# Shaping a minibinder against acylphosphatase

The target is acylphosphatase from Streptococcaceae.

Target sequence: MNKVKLNATGRVQGVGFRYMTFQLANRLSIKGTVKNESDGSVTIFAQSDDKLSLQKFISEVRKSPSPYGRVDYLDVKIDNSPDFDDFQMLN

Starting binder: NENEDEGKDKLIAEIKTKKFLALVFKAGKRFSAFVEVLEGDKPLFEIELKNVTEENVEEAATKKIESILQ

Structure prediction before any mutation:
Amino acid sequence: MNKVKLNATGRVQGVGFRYMTFQLANRLSIKGTVKNESDGSVTIFAQSDDKLSLQKFISEVRKSPSPYGRVDYLDVKIDNSPDFDDFQMLN
Amino acid sequence: NENEDEGKDKLIAEIKTKKFLALVFKAGKRFSAFVEVLEGDKPLFEIELKNVTEENVEEAATKKIESILQ
Repeated sequence: MNKVKLNATGRVQGVGFRYMTFQLANRLSIKGTVKNESDGSVTIFAQSDDKLSLQKFISEVRKSPSPYGRVDYLDVKIDNSPDFDDFQMLN
Repeated sequence: NENEDEGKDKLIAEIKTKKFLALVFKAGKRFSAFVEVLEGDKPLFEIELKNVTEENVEEAATKKIESILQ
């Protein structure tokens, strides 16, 4: 299981970003979570056994899965969270 | 462990520069990287990394990607 933690900054809250991220994750069979942070950013945990699907997910998040959003910066780090069974929108 | 996922890729490193993000994967004895070019609208690409170890793969990948993007 390949695991990354993403943090997106920009116009990423109040624009359907979490919902569209959830839909994208399901299309690519990504497990994890998406959560709005109090500082205006969005944090995403993303896990996949398929390296291409994981890379596509990161690339599409960078381009904003929401047509009303804009990602100014996306931080990407290797993650060690326990395995997720599905993809959930938090809060 | 012989019943482990020998054919599955394992993400072992991320390389981030102003020009690209590379995710480095190990599958058995093979190393590869998937590269997202951050400048312009360029497609993702994959590279194979030969004659490398876990200890030097990040340096090798960076050099190869920079040469490709030059």

All structures and shifts in binding described here come from a computational model judging predicted interfaces, not from measurement.

## The second strand and its neighbours

What happens when F25W enlarges an aromatic side chain on the binder's second strand? The candidate is a far better predicted binder and becomes the incumbent, the design to beat. The starting binder cannot be placed reliably, whereas Trp25 rests against target Asn2, Lys51 and Gln55 and hydrogen-bonds to Gln55. Tryptophan's broader ring and its NH group, which phenylalanine lacks, probably anchor the pose.

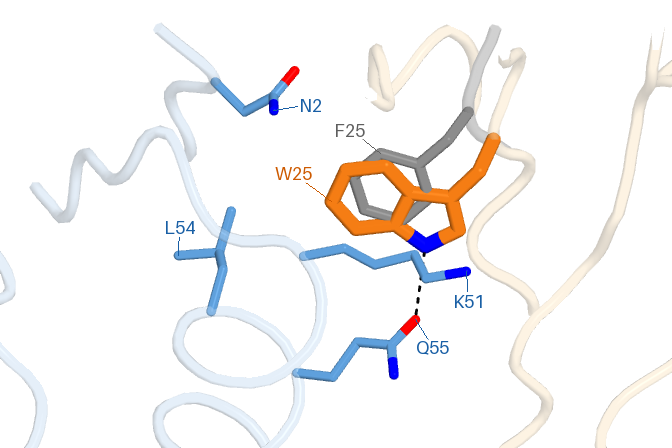
F25W beside target Asn2, Lys51 and Gln55, with the old side chain gray, the new one orange and target residues blue. In every panel, a dashed line is a polar contact in that particular model; some don't hold up in repeat predictions, and the text doesn't count them.

How does A13L/L21K fare? It ranks far worse. Binder position 13 only grazes target Ile78 either way, while Lys21 trades leucine's contact with target Val76 for a hydrogen bond to the target's Leu74 backbone, and the pose shifts. A charge beside valine may be the trouble, though the changes are not separated.

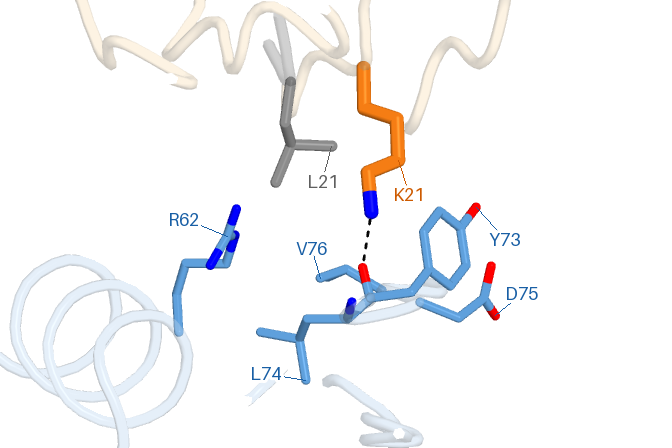
L21K near target Leu74, Asp75 and Val76.

What does E14D/W25F do? It is predicted to diminish binding sharply. In the incumbent, Glu14 touches target Lys77 and hydrogen-bonds to the target's Ile78 backbone; this candidate has no dependable pose. Removing the binder's tryptophan is a plausible cause, since the start behaves likewise.

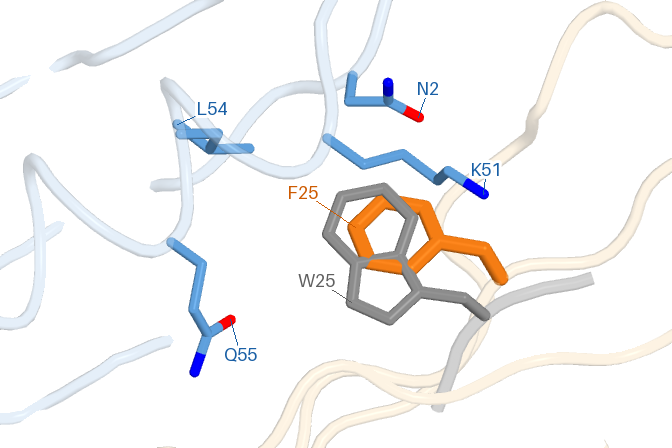
W25F beside target Asn2, Lys51 and Gln55.

## Around target Arg62 and Asn2

Where does K10H/P43Q land? Far below the incumbent. Binder position 10 still only brushes target Asn2, but Gln43 loses proline's contacts with target Arg62 and Lys63, and binder Asp41 loses its salt bridge to Arg62. The rigid proline may help shape this loop.

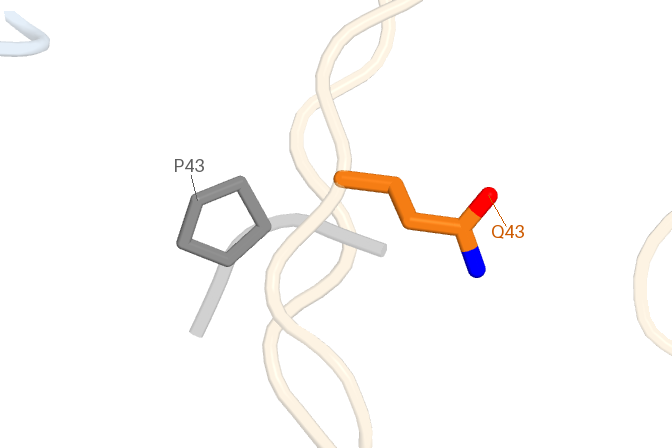
P43Q, with the old binder laid onto the new pose and no target residue close enough to draw.

Does E36D/D41P help or hurt? By the model, it is much less likely to bind. Binder Asp36 keeps glutamate's salt bridge to target Arg62 and adds a hydrogen bond to target Ser59. Binder Pro41, however, abandons aspartate's contacts with target Arg62, Tyr73 and Leu74, which may explain why the pose shifts.

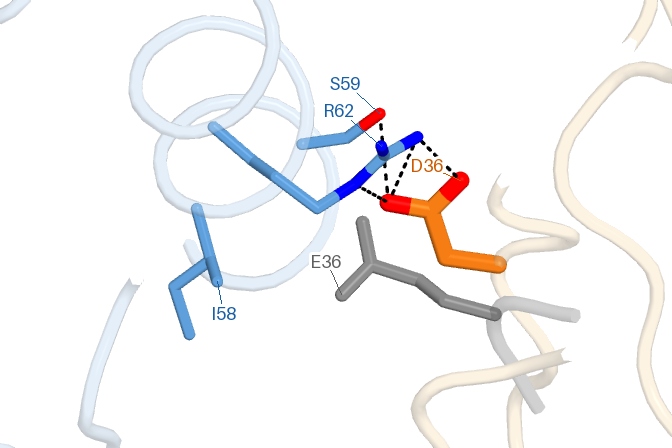
E36D near target Ile58, Ser59 and Arg62.

What about E36I, on the third strand? It scores far below the incumbent. Isoleucine meets target Ser59 but cannot replace glutamate's salt bridge to target Arg62. Binder Asp41 also loses its bridge, and binder Glu14 its hydrogen bond. The new packing apparently fails to cover these losses.

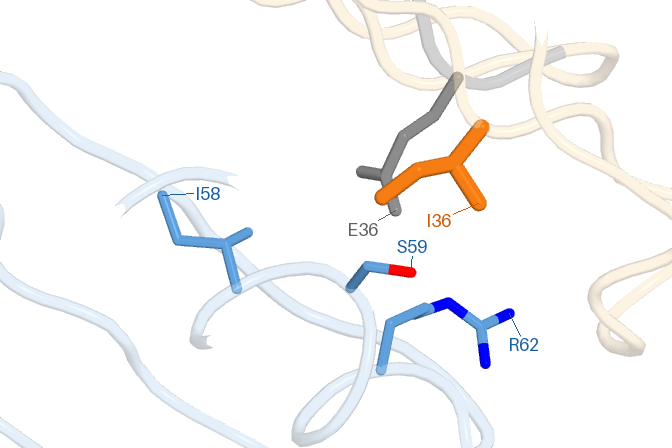
E36I beside target Ile58, Ser59 and Arg62.

Does K10S matter? It makes a much poorer predicted binder. Lysine and serine both merely skim target Asn2, so local contacts do not explain the result. Elsewhere, salt bridges are both gained and lost.

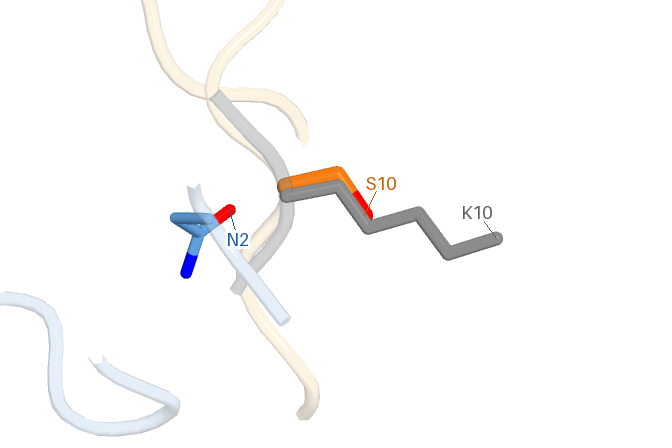
K10S next to target Asn2.

## The sheet across the target's strand and helix

How does the pair E14I/E36I rank? Better, and both changes carry forward. Binder Ile14 exchanges glutamate's hydrogen bond for nonpolar contact with target Val76 and Ile78, while binder Ile36 leaves target Arg62 for Ile58 and Ser59. Since E36I alone ranks far worse, E14I makes the difference in this pairing, probably by matching a hydrophobic patch. Whether E14I needs its partner is untested.

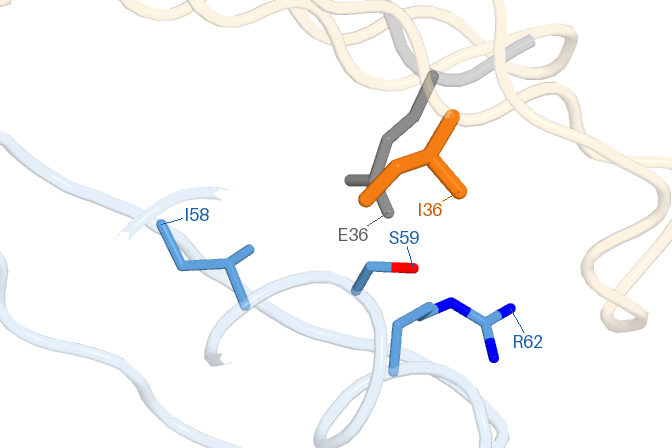
E36I, from the paired change, with target Ile58, Ser59 and Arg62.

What follows from L21M/F34S? Predicted binding diminishes greatly. Binder Met21 still meets target Val76. Binder Ser34 hydrogen-bonds to target Gln55 but lacks phenylalanine's contact with target Ser59, and binder Trp25 loses its hold on target Asn2 and Gln55. Removing one ring may unsettle the other, although methionine could contribute.

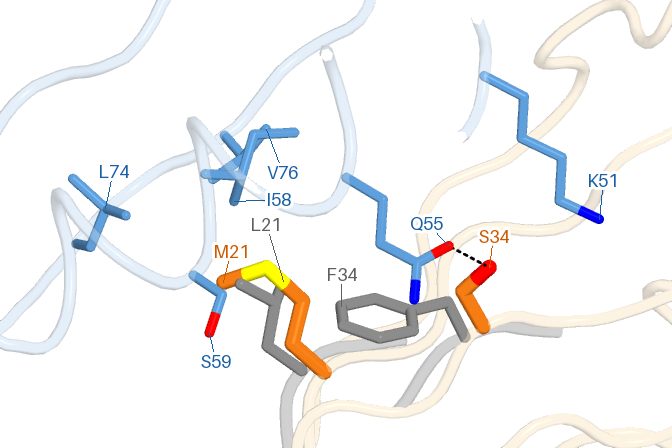
F34S and L21M with target Gln55, Ser59 and Val76.

And L11V/L21A, which trims two leucines? This candidate ranks far worse, and the model cannot place it reliably. The incumbent's Leu11 lies against target Asn2 and Ile78, and its Leu21 against target Val76. Shorter side chains may fail to reach them.

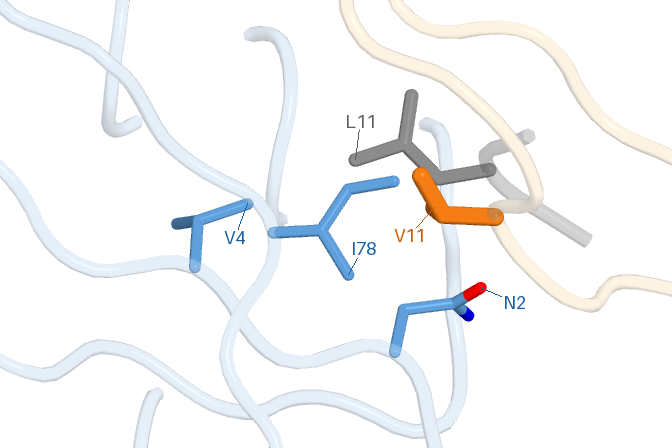
L11V near target Asn2, Val4 and Ile78.

What is the effect of K16I/L44P? It is predicted to boost binding and becomes the incumbent. Binder Ile16 gives up lysine's hydrogen bond to the target's Leu74 backbone, keeps contact with target Tyr73 and adds Asp75. Binder Pro44 just grazes target Ser59, where leucine had no lasting contact. Binder Leu38 also reaches target Arg62, and binder Glu46 pairs with target Lys51. Isoleucine may suit the strand, or proline may stiffen the loop; neither can take sole credit.

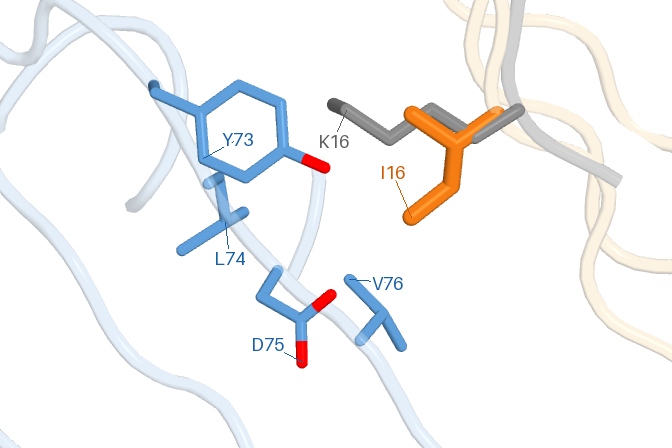
K16I alongside target Tyr73, Leu74 and Asp75.

How does a ring fare with L23F? It scores far below the incumbent. Like leucine, binder Phe23 touches target Gln55 and Ile58, but binder Asp9 and Leu11 lose contacts with target Asn2, and binder Ile16 slips off target Tyr73. The extra bulk may displace the first strand.

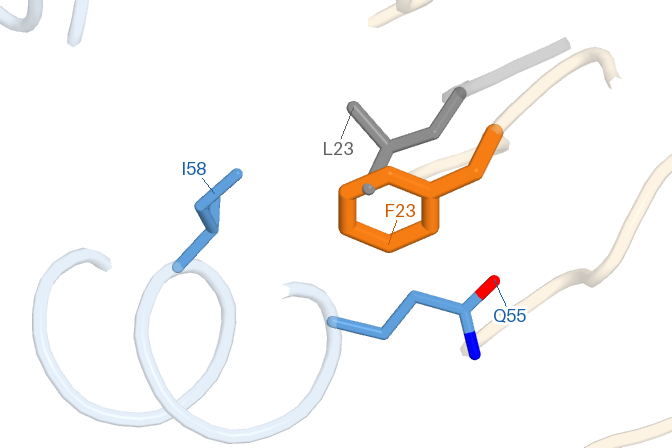
L23F against target Gln55 and Ile58.

What comes of I14M/I36G? The result is a far poorer predicted binder. Binder Met14 keeps target Val76 and Ile78 and adds Lys77, but binder Gly36 loses target Ile58 and scarcely reaches the helix. The pose shifts, and backbone hydrogen bonds to target Asn2 disappear. Glycine may leave a gap and loosen the strand.

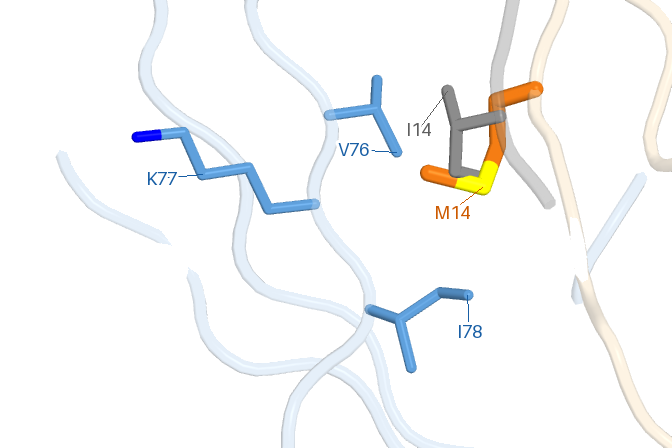
I14M beside target Val76, Lys77 and Ile78.

How does I14M/F34N compare with the incumbent? It too ranks far worse. No trustworthy pose remains to replace the contacts of binder Ile14 with target Val76 and Ile78, or binder Phe34 with target Gln55. Losing the ring is a plausible cause, but methionine is never tested alone.

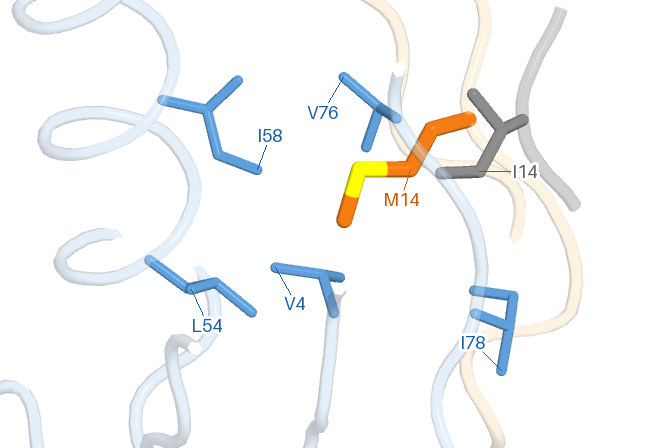
I14M near target Val4, Val76 and Ile78.

## Along target Asn2, Lys51 and Gln55

What does the model make of D9A/L11Y? It finds the candidate much less likely to bind and settles on no pose. The incumbent's Asp9 and Leu11 make backbone hydrogen bonds to target Asn2, and Asp9 forms a salt bridge with target Lys51. Alanine removes that charge, while tyrosine may crowd leucine's space.

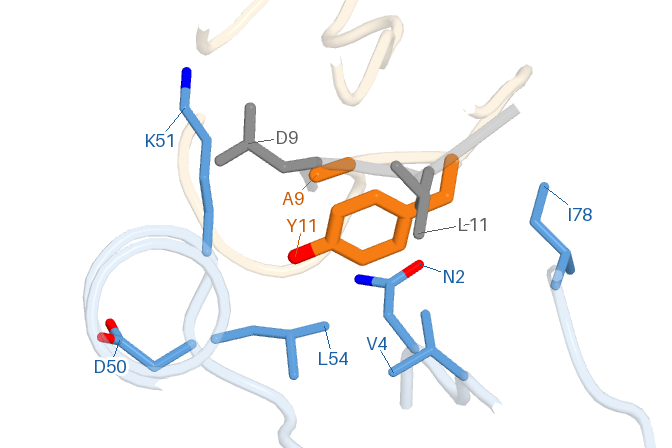
L11Y and D9A laid onto the earlier design's pose, near target Asn2, Lys51 and Ile78.

Where does F34E/I36L stand? It scores far below the incumbent, with its placement uncertain. Glutamate puts a charge where binder Phe34 meets target Gln55, and leucine alters the branching where binder Ile36 meets target Ile58 and Ser59. Either could spoil the fit.

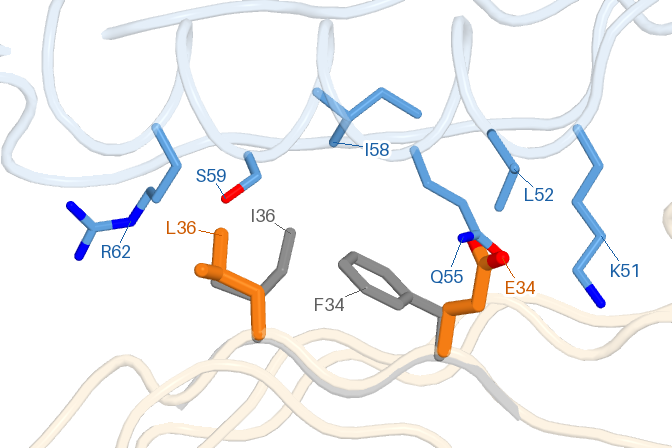
I36L and F34E laid onto the earlier design's pose, near target Gln55, Ile58 and Ser59.

## The whole interface

The best design combines E14I/K16I/F25W/E36I/L44P. It is a far better predicted binder than the start, with a confidently modelled interface.

Final binder: NENEDEGKDKLIAIIITKKFLALVWKAGKRFSAFVIVLEGDKPPFEIELKNVTEENVEEAATKKIESILQ

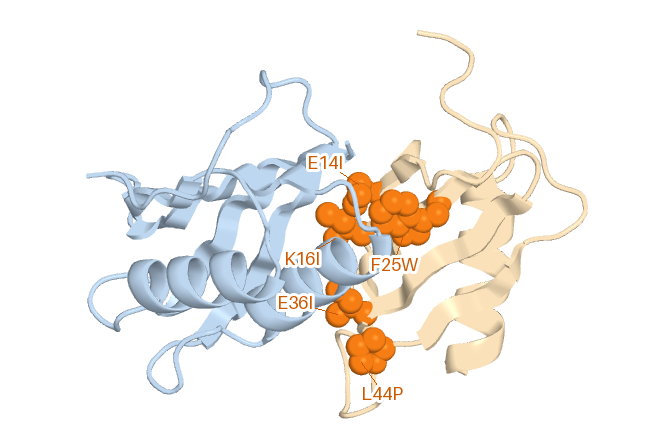
The final complex, with the target pale blue, the binder pale orange and side chains that differ from the start as orange spheres.

The predictions favor a largely hydrophobic sheet covering the target's strand and helix. The clearest preference is binder Trp25, whose large ring contacts target Asn2, Lys51 and Gln55 and can donate a hydrogen bond. Branched nonpolar side chains at binder positions 11, 14, 16 and 21 cover the target strand from Tyr73 to Ile78. Binder Leu23, Phe34 and Ile36 cover the helix, though Ile36 is favored only alongside Ile14. At the rim, binder Asp9 and Glu46 offer negative charges to target Lys51, and backbone hydrogen bonds hold target Asn2.

Among single changes to the binder, the predictions argue against phenylalanine at 23 or 25 and serine at 10. Paired changes suggest, less firmly, avoiding polar residues at 34, a small or charged residue at 21, resizing Leu11, glycine at 36, and replacing Asp9, Asp41 or Pro43.